Substitutions in a minibinder designed against NinG

The target is a NinG protein from Comamonadaceae, or possibly one domain of it. Its site combines helices, short strands and loops, and offers both nonpolar and charged side chains. The binder has 88 residues. All structures and outcomes described here come from computation, and none has been measured experimentally.

Target sequence: MTFRRTRCPHCRAKLEEGQRIHPDCIAPWAEAQAAKKEREEAKKARMAAKVDRALTRERKEALKTIPQLIKEAQREFNLYVRTRDEEKPCICCGQRPVSSAGLSGHLWDCGHYRSTGSASHLRFNEDNAHRQLVVCNRYGAGRAVDYRIGLIARIGLARVEALEADNTPKKWTRDELIAIKEKYRNKTKELRKQQA

Starting binder sequence: DDDDDDDDDDDRFIRKLRKNPRARKAAYQLFEILTRLLGEQGLFQNRMFRRFFKRLGGDDDDDDENFDFLVHMILLMIAILIEQARNQ

Computed backbone of the complex, before any changes:
Amino acid sequence: MTFRRTRCPHCRAKLEEGQRIHPDCIAPWAEAQAAKKEREEAKKARMAAKVDRALTRERKEALKTIPQLIKEAQREFNLYVRTRDEEKPCICCGQRPVSSAGLSGHLWDCGHYRSTGSASHLRFNEDNAHRQLVVCNRYGAGRAVDYRIGLIARIGLARVEALEADNTPKKWTRDELIAIKEKYRNKTKELRKQQA
Amino acid sequence: DDDDDDDDDDDRFIRKLRKNPRARKAAYQLFEILTRLLGEQGLFQNRMFRRFFKRLGGDDDDDDENFDFLVHMILLMIAILIEQARNQ
């Protein structure tokens, strides 16, 4: 059993017997149907492109080496430390906070008490890392004594001595580094919410 | 030796300045002006700044590391002066 169409699919006005569409509506209706199909195809293409980009991103993440993962985790950790210490003076020289208004990366580094090169096991230790002026961190040979003095004042002698005594061997795994990166990305977001 | 956390865009900019003789001369002139301003405002007498200024006056001056240090010191000195002006 078939139902006969009584109204034009384009203009919705009544059809005469034997008509499926008004003659004057054929061209605009066909144009509207082509536009609809084109929009549907564009939507499908956009969706497929999104899926392809996501798969490509996952493949690139899976190919990253341990050193690359360390670098990414370190970047997020160092940003957290600079954000945490935004209102604190330089750990080694005591220079009070200065407003940088977009110049923060040119003035302030994340300095490490025990360097990441010599104490890789401490590179994500929050007691081992504090905001430090670029001029002190990059050009301040012999600043370790000043750093230690500032560190004692900030975290106490017992914790400084614990850092100095900690030589626990550490090999960073992929899962640990991914978790650390995510951890510090989230901690930075939380700090910025509190500061806003 | 030690800290891998920085973005290298700063180094590229400083490298361009370092290769420009007029920029080098201007940086030293600006440093001298800023040193005078900090001294007049009582900000220069900090032992930290004396140590940094002594480094710049070494016998092996004009090497690229000393220029890069000079640029970072200028930025710090400007930030200090701005913060001073804000606090009045």
């Amino acid at each position: 059993m078939t139902f006969r169409r009584t109204r034009c699919p384009h203009c919705r006005a009544k059809l005469e017997e034997g008509q499926r569409i008004h003659p004057d509506c054929i061209a605009p209706w066909a144009e509207a149907q082509a536009a609809k199909k084109e929009r549907e195809e564009a939507k499908k293409a956009r969706m497929a492109a999104k899926v392809d980009r996501a798969l490509t991103r996952e493949r690139k993440e899976a190919l990253k080496t341990i050193p690359q993962l360390i670098k990414e985790a370190q970047r997020e950790f160092n940003l957290y430390v600079r954000t945490r210490d935004e209102e604190k003076p330089c750990i080694c020289c005591g220079q009070r906070p200065v407003s940088s208004a977009g110049l923060s990366g040119h003035l302030w580094d994340c300095g490490h008490y025990r360097s990441t090169g010599s104490a890789s096991h401490l590179r994500f230790n929050e007691d081992n890392a504090h905001r430090q002026l670029v001029v002190c961190n990059r050009y301040g040979a012999g600043r370790a004594v000043d750093y230690r003095i500032g560190l004692i004042a900030r975290i106490g002698l017992a914790r400084v001595e614990a850092l100095e005594a900690d030589n626990t061997p550490k090999k960073w795994t992929r899962d640990e580094l991914i978790a650390i990166k995510e951890k510090y990305r989230n901690k930075t977001k939380e700090l910025r919410k509190q500061q806003a | 030796d030690d800290d891998d956390d920085d973005d290298d865009d700063d180094d590229r900019f400083i490298r361009k300045l370092r290769k420009n003789p007029r920029a080098r001369k201007a940086a030293y002139q600006l440093f001298e002006i800023l040193t005078r301003l900090l001294g007049e405002q009582g900000l220069f007498q900090n032992r930290m700044f004396r140590r940094f200024f002594k480094r710049l006056g070494g016998d092996d001056d004009d090497d690229d590391e000393n220029f890069d240090f000079l640029v970072h010191m200028i930025l710090l000195m400007i930030a200090i002066l701005i913060e001073q002006a804000r606090n009045q």

The starting binder meets the target mainly through its third and fourth helices, and it begins with an aspartate-rich loop. Each round alters the parent sequence, meaning the best design so far, and is compared with it. Substitutions always refer to the binder.

Round 1 combines D68I and L75V in helix 4, and the modelled interface deteriorates sharply. Binder Asp68 rests against target Tyr139, which isoleucine hardly reaches, and binder Glu65 also leaves that ring. At position 75, valine contacts target Leu107 instead of His106. Poorer coverage of these aromatic side chains may explain the decline, but neither substitution can be blamed alone.

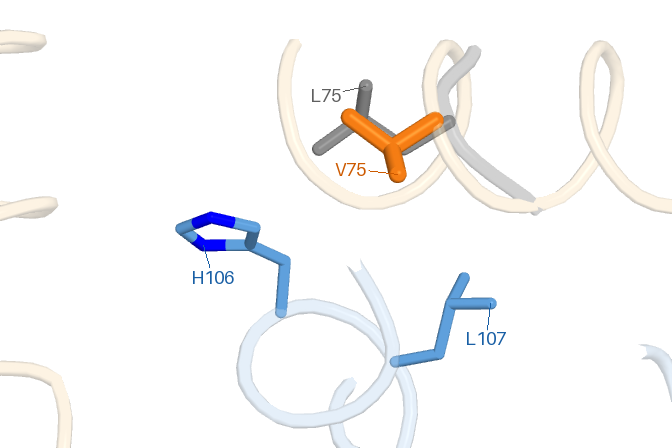
L75V near target His106 and Leu107, with the old side chain in gray, the new one in orange and target residues in blue. Only one of the repeated predictions is pictured each time, with dashes for its possible hydrogen bonds; some don't hold up in repeat predictions, and the text doesn't count them.

Round 2 pairs D3I in the N-terminal loop with L70A in helix 4, and scores level with the parent sequence. The faint contacts of Asp3 around target Asn78 and Asn137 disappear, while position 70 has no stable partner before or after. The pose shifts and binder Arg51 loses its salt bridge to target Asp146, at no evident net cost.

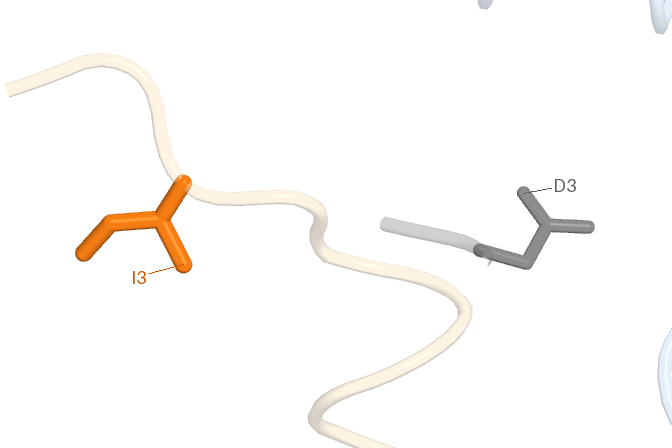
D3I, with the old binder overlaid on the new pose and no target residue near enough to draw.

With D11H in the loop and F49L in helix 3, round 3 leaves the modelled interface essentially unchanged. Neither residue at position 11 engages the target steadily, and Phe49 only grazes target Gln95, so leucine gives up little.

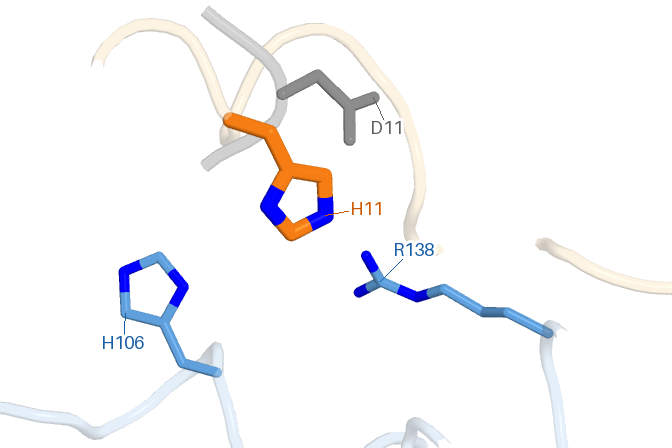
D11H with target His106 and Arg138.

Round 4 introduces L76I and R86T in helix 4 and scores below the parent sequence. Isoleucine keeps the contact with target Leu133 and adds Leu107, but neighbouring binder Leu75 comes off target His106. The short threonine does not reproduce the hydrogen bond from Arg86 to target Ser99. Either loss could contribute.

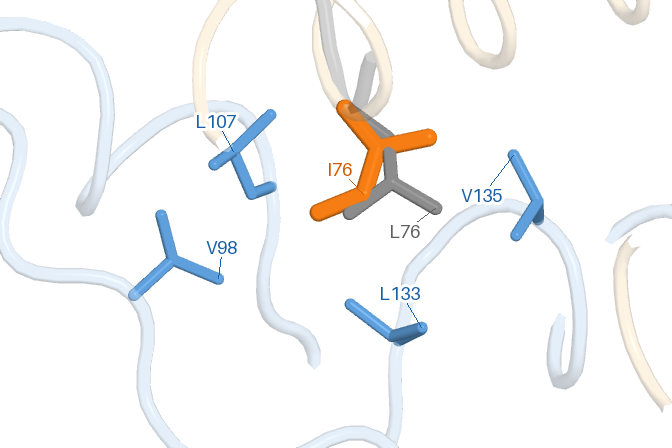
L76I among target Val98, Leu107, Leu133 and Val135.

D1L, in round 5, makes no appreciable difference. The binder's first residue has no lasting target contact as either aspartate or leucine, so the added nonpolar surface apparently goes unused.

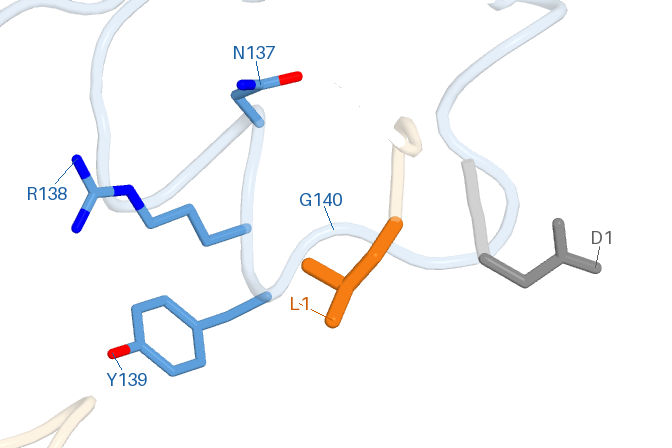
D1L near target Asn137, Arg138, Tyr139 and Gly140, with the old binder overlaid on the new pose.

Round 6 tests L75I in helix 4, which scores on a par with the parent sequence. Isoleucine keeps target His106 and adds Leu103 and Leu107, while the pose shifts and binder Arg86 loses its bond to target Ser99. This nonpolar patch seems to accept either isomer without favoring the replacement.

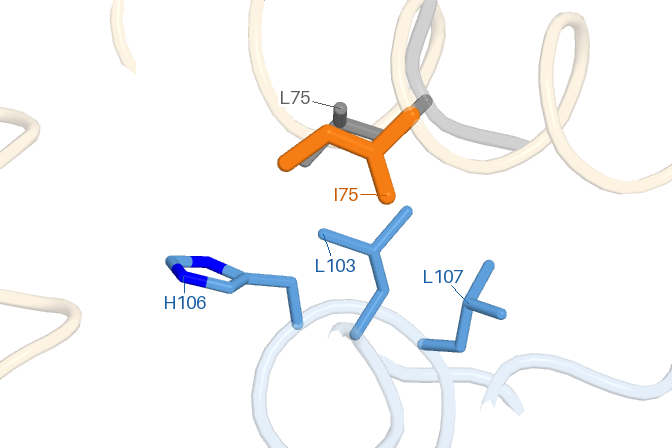
L75I beside target Leu103, His106 and Leu107.

In round 7, E83L in helix 4 scores far below the parent sequence. Glu83 lies against target Val98, which might seem to invite leucine, yet the variant cannot be placed reliably on the target. The carboxylate may matter beside this loop, which includes target Arg96, although the Val98 contact alone does not explain the result.

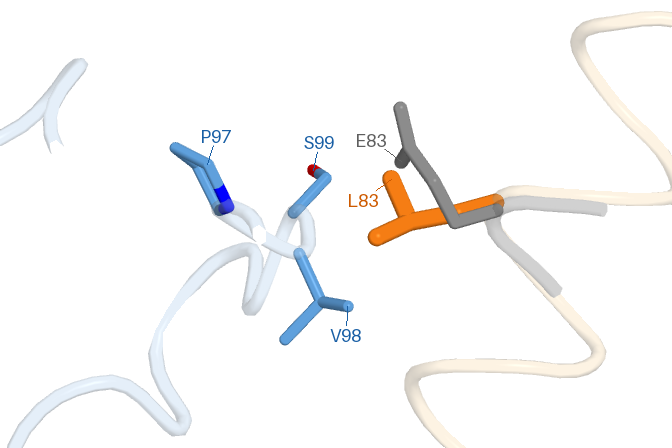
E83L near target Pro97, Val98 and Ser99, with the variant overlaid on the earlier pose.

The loop substitution D6E in round 8 has a negligible effect. Asp6 has no regular partner in this parent sequence, and the longer glutamate keeps the charge while only brushing target Arg75.

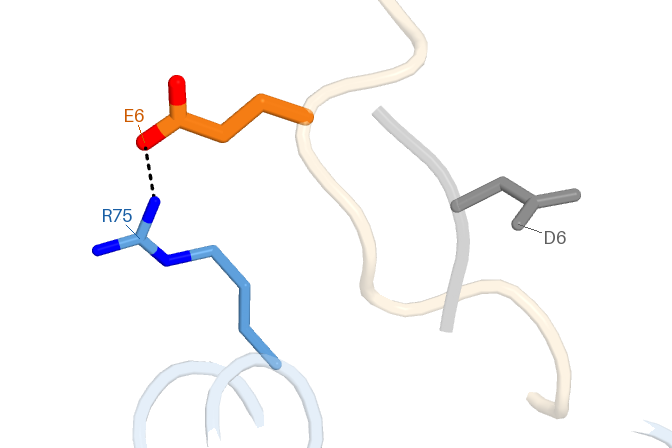
D6E near target Arg75, with the old binder overlaid on the new pose.

Round 9 makes R55F in helix 3, and the modelled interface holds steady. Arg55 hydrogen-bonds to the backbone of target Tyr139, a residue that phenylalanine scarcely touches. The pose shifts, also breaking the links from binder Arg51 to target Asp146 and from binder Arg86 to target Ser99. These polar contacts appear dispensable here.

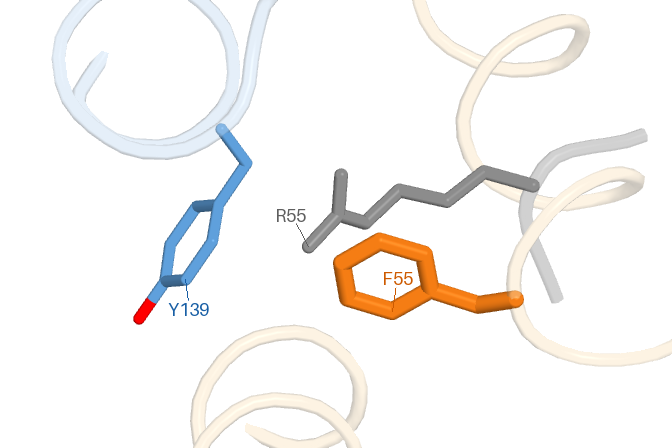
R55F beside target Tyr139.

With H72V in helix 4, round 10 brings a severe deterioration of the modelled interface. His72 sits against target Val134 and Tyr139, whereas the valine variant has no dependable binding pose. A short, branched side chain probably cannot span these residues as the flat, polar imidazole does.

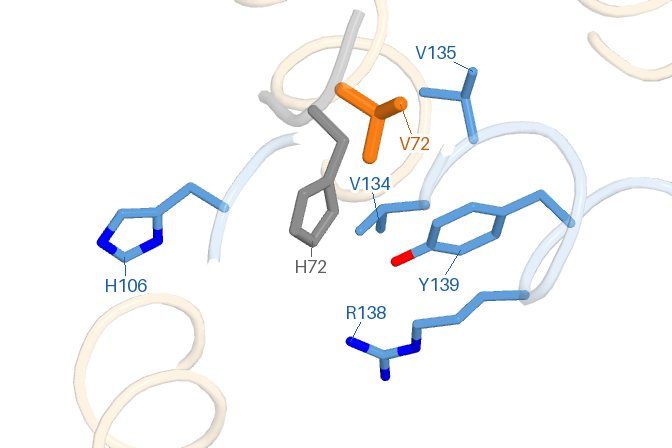
H72V near target His106, Val134, Val135, Arg138 and Tyr139, with the variant overlaid on the earlier pose.

Round 11 combines D5P in the loop with I82E in helix 4, and the modelled interface improves. Neither original residue has a steady partner. Pro5 now lies against target Gln74 and Arg75, and Glu82 hydrogen-bonds to target Ser100, although binder Arg86 releases Ser99. Binder Asp3 gains a salt bridge to target Arg123, and binder Asp4 bonds to target Asn78 and His112. Proline may restrict the loop so that its acids settle on this basic, polar surface, but its share cannot be separated from that of Glu82. This variant becomes the parent sequence.

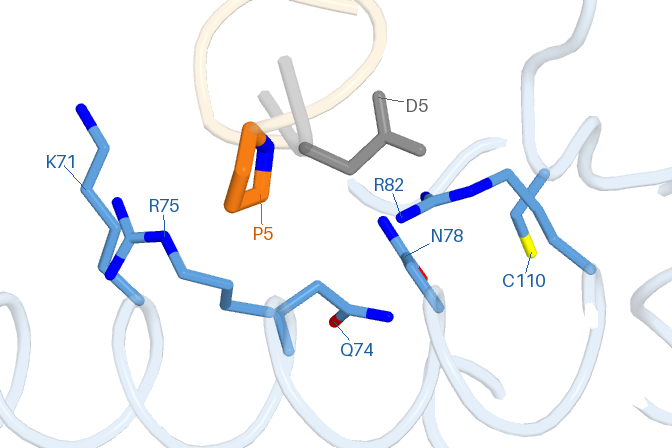
D5P with target Lys71, Gln74, Arg75, Asn78, Arg82 and Cys110.

D6Y, the loop substitution of round 12, scores about the same as the parent sequence. Asp6 now forms a salt bridge with target Arg82 and hydrogen bonds with Cys110 and Arg138, though it lies close to the like charge of Asp109. Tyrosine moves to target Gly105 and His106, and binder Pro5 loses its packing. New contacts, including binder Asp10 with target His106, may compensate.

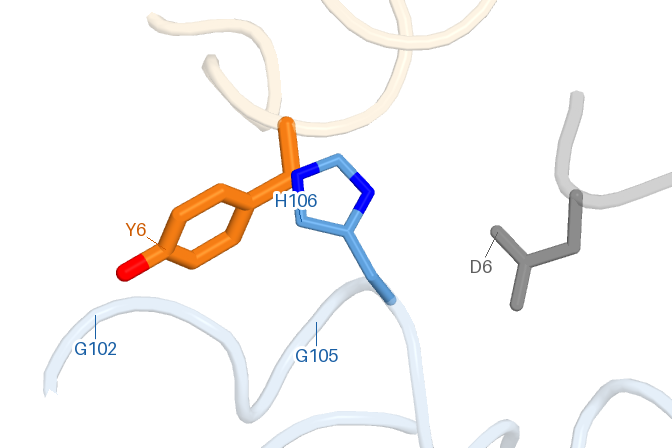
D6Y near target Gly102, Gly105 and His106, with the old binder overlaid on the new pose.

Round 13 reverses a charge in helix 3 with R51D, and the modelled interface is little affected. Arg51 pairs with target Asp146 but also approaches target Arg143, while aspartate engages neither. The lost attraction and relieved repulsion may roughly cancel.

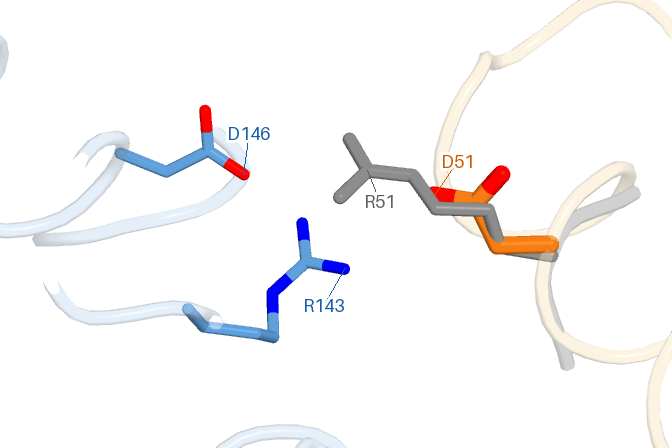
R51D with target Arg143 and Asp146.

In round 14, F69A in helix 4 scores above the parent sequence. Phe69 touches target Val135 and Tyr139, and alanine retains only Tyr139. Elsewhere, binder Asn46 comes to rest on target Cys93 and hydrogen-bonds to its backbone. Removing the bulky ring may let the binder seat more comfortably. F69A joins D5P and I82E in the parent sequence.

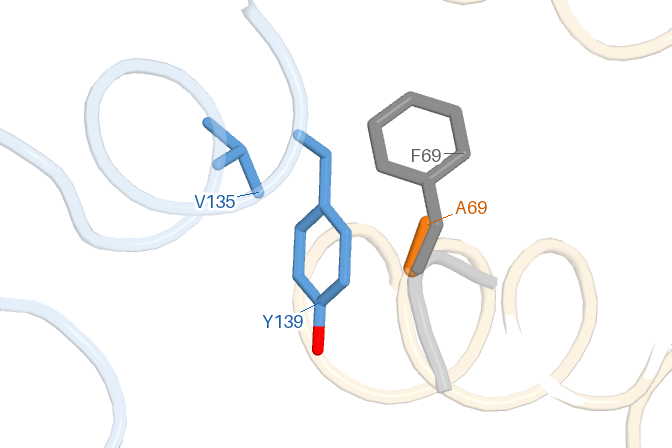
F69A beside target Val135 and Tyr139.

Round 15 couples D1G at the N-terminus with M48H in helix 3, and the modelled interface deteriorates. Met48 lies across target Cys93, Val135 and Cys136, but histidine keeps only Cys93. A rigid, polar ring plausibly fits this nonpolar patch less well than flexible methionine. Glycine gives up only a marginal contact with target Gly117, though binder Asp3 also loses a hydrogen bond to target Thr116.

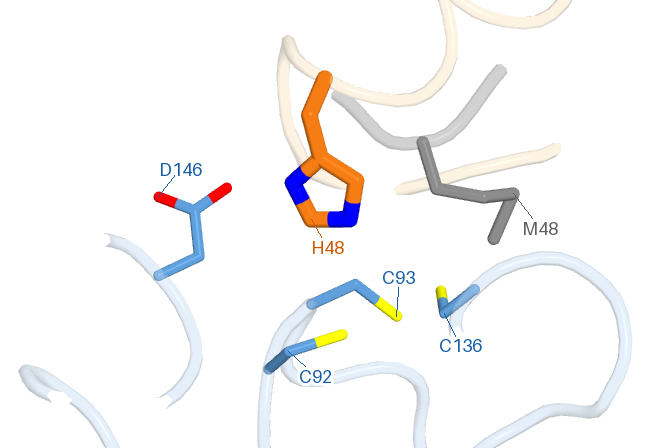
M48H near target Cys92, Cys93, Cys136 and Asp146, with the old binder overlaid on the new pose.

For the loop substitution D6G in round 16, the score stays close to that of the parent sequence. Glycine abandons all the contacts of Asp6, including the salt bridge to target Arg82, while binder Ala79 gains target Leu107. As with tyrosine, relief of repulsion from target Asp109 may offset the loss.

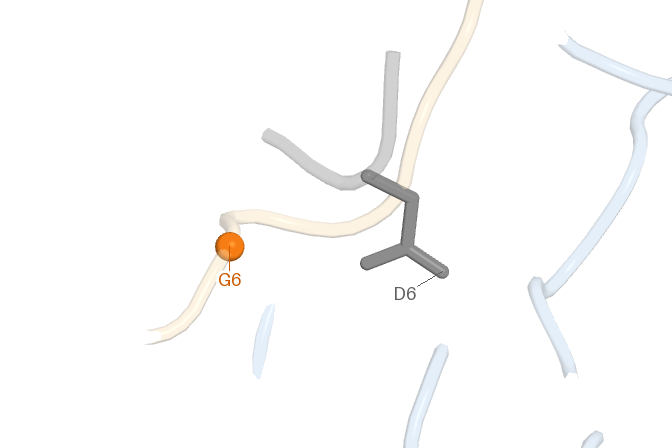
D6G, with the old binder overlaid on the new pose and no target residue near enough to draw.

Round 17 makes D1G alone and produces no clear change. The N-terminal residue trades a fleeting contact with target Gly117 for one with Thr116, and binder Asp8 pairs with target Lys71. This tolerance points to M48H as the likely cause of the decline in round 15.

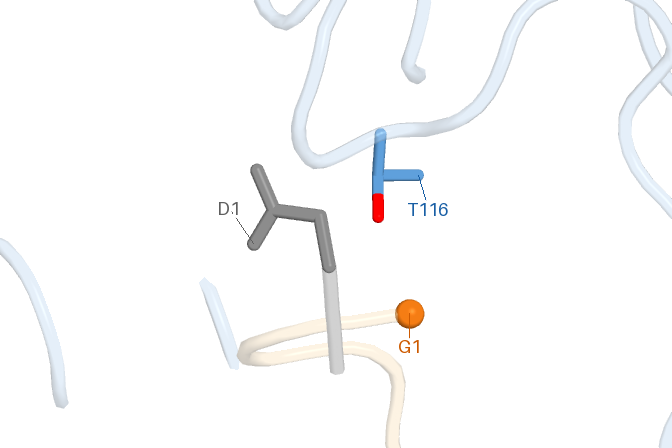
D1G near target Thr116, with the old binder overlaid on the new pose.

Round 18 joins D6G in the loop to F49H in helix 3 and scores below the parent sequence. Glycine again drops the Asp6 contacts, and position 49 has no stable target partner in either form. The pose shifts, loosening binder Asp3 from target Thr116, Asn46 from Cys93 and Met48 from Cys136. Since D6G alone is tolerated, F49H or the combination is implicated, perhaps because a polar ring disturbs the binder's own packing around helix 3.

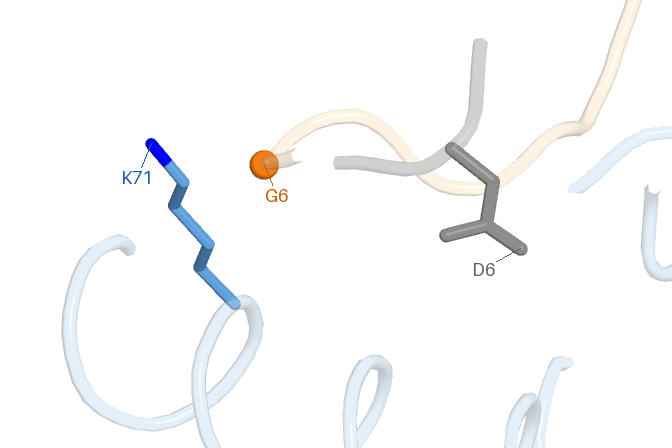
D6G near target Lys71, with the old binder overlaid on the new pose.

The best design overall is that of round 14, carrying D5P, F69A and I82E. It scores far above the starting binder, and its interface is predicted with confidence.

Final binder sequence: DDDDPDDDDDDRFIRKLRKNPRARKAAYQLFEILTRLLGEQGLFQNRMFRRFFKRLGGDDDDDDENFDALVHMILLMIAILEEQARNQ

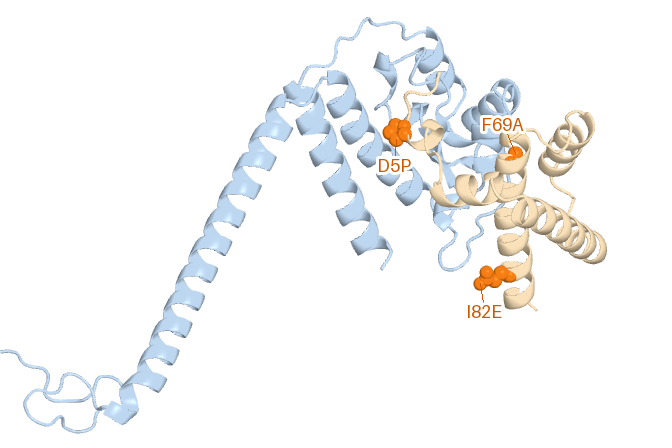
The final complex, with the target in pale blue, the binder in pale orange and side chains that differ from the start as orange spheres.

The predictions favor a binder whose fourth helix covers the target's nonpolar and aromatic residues. Binder His72 packs against target Val134 and Tyr139 and hydrogen-bonds to the latter, with Glu65, Asp68 and a small residue at position 69 also meeting that tyrosine. Aliphatic side chains suit binder position 75, against target Leu103 and His106, and position 76, against target Leu133. In helix 3, flexible, nonpolar Met48 suits the patch at target Cys93, Val135 and Cys136.

At the edges, the models favor acidic residues. Binder Glu83 pairs with target Arg96 while lying on Val98, and binder Glu82 bonds to target Ser100. In the N-terminal loop, binder Asp3 and Asp4 reach target Arg123, Asn78 and His112 alongside Pro5, whose benefit is seen only together with Glu82. Binder positions 1, 6, 51 and 55 tolerate the replacements tried, so a salt bridge or hydrogen bond need not be essential. The predictions argue most strongly against H72V, E83L and the pair D68I with L75V, and also against L76I with R86T and, less directly, histidine at position 48 or 49.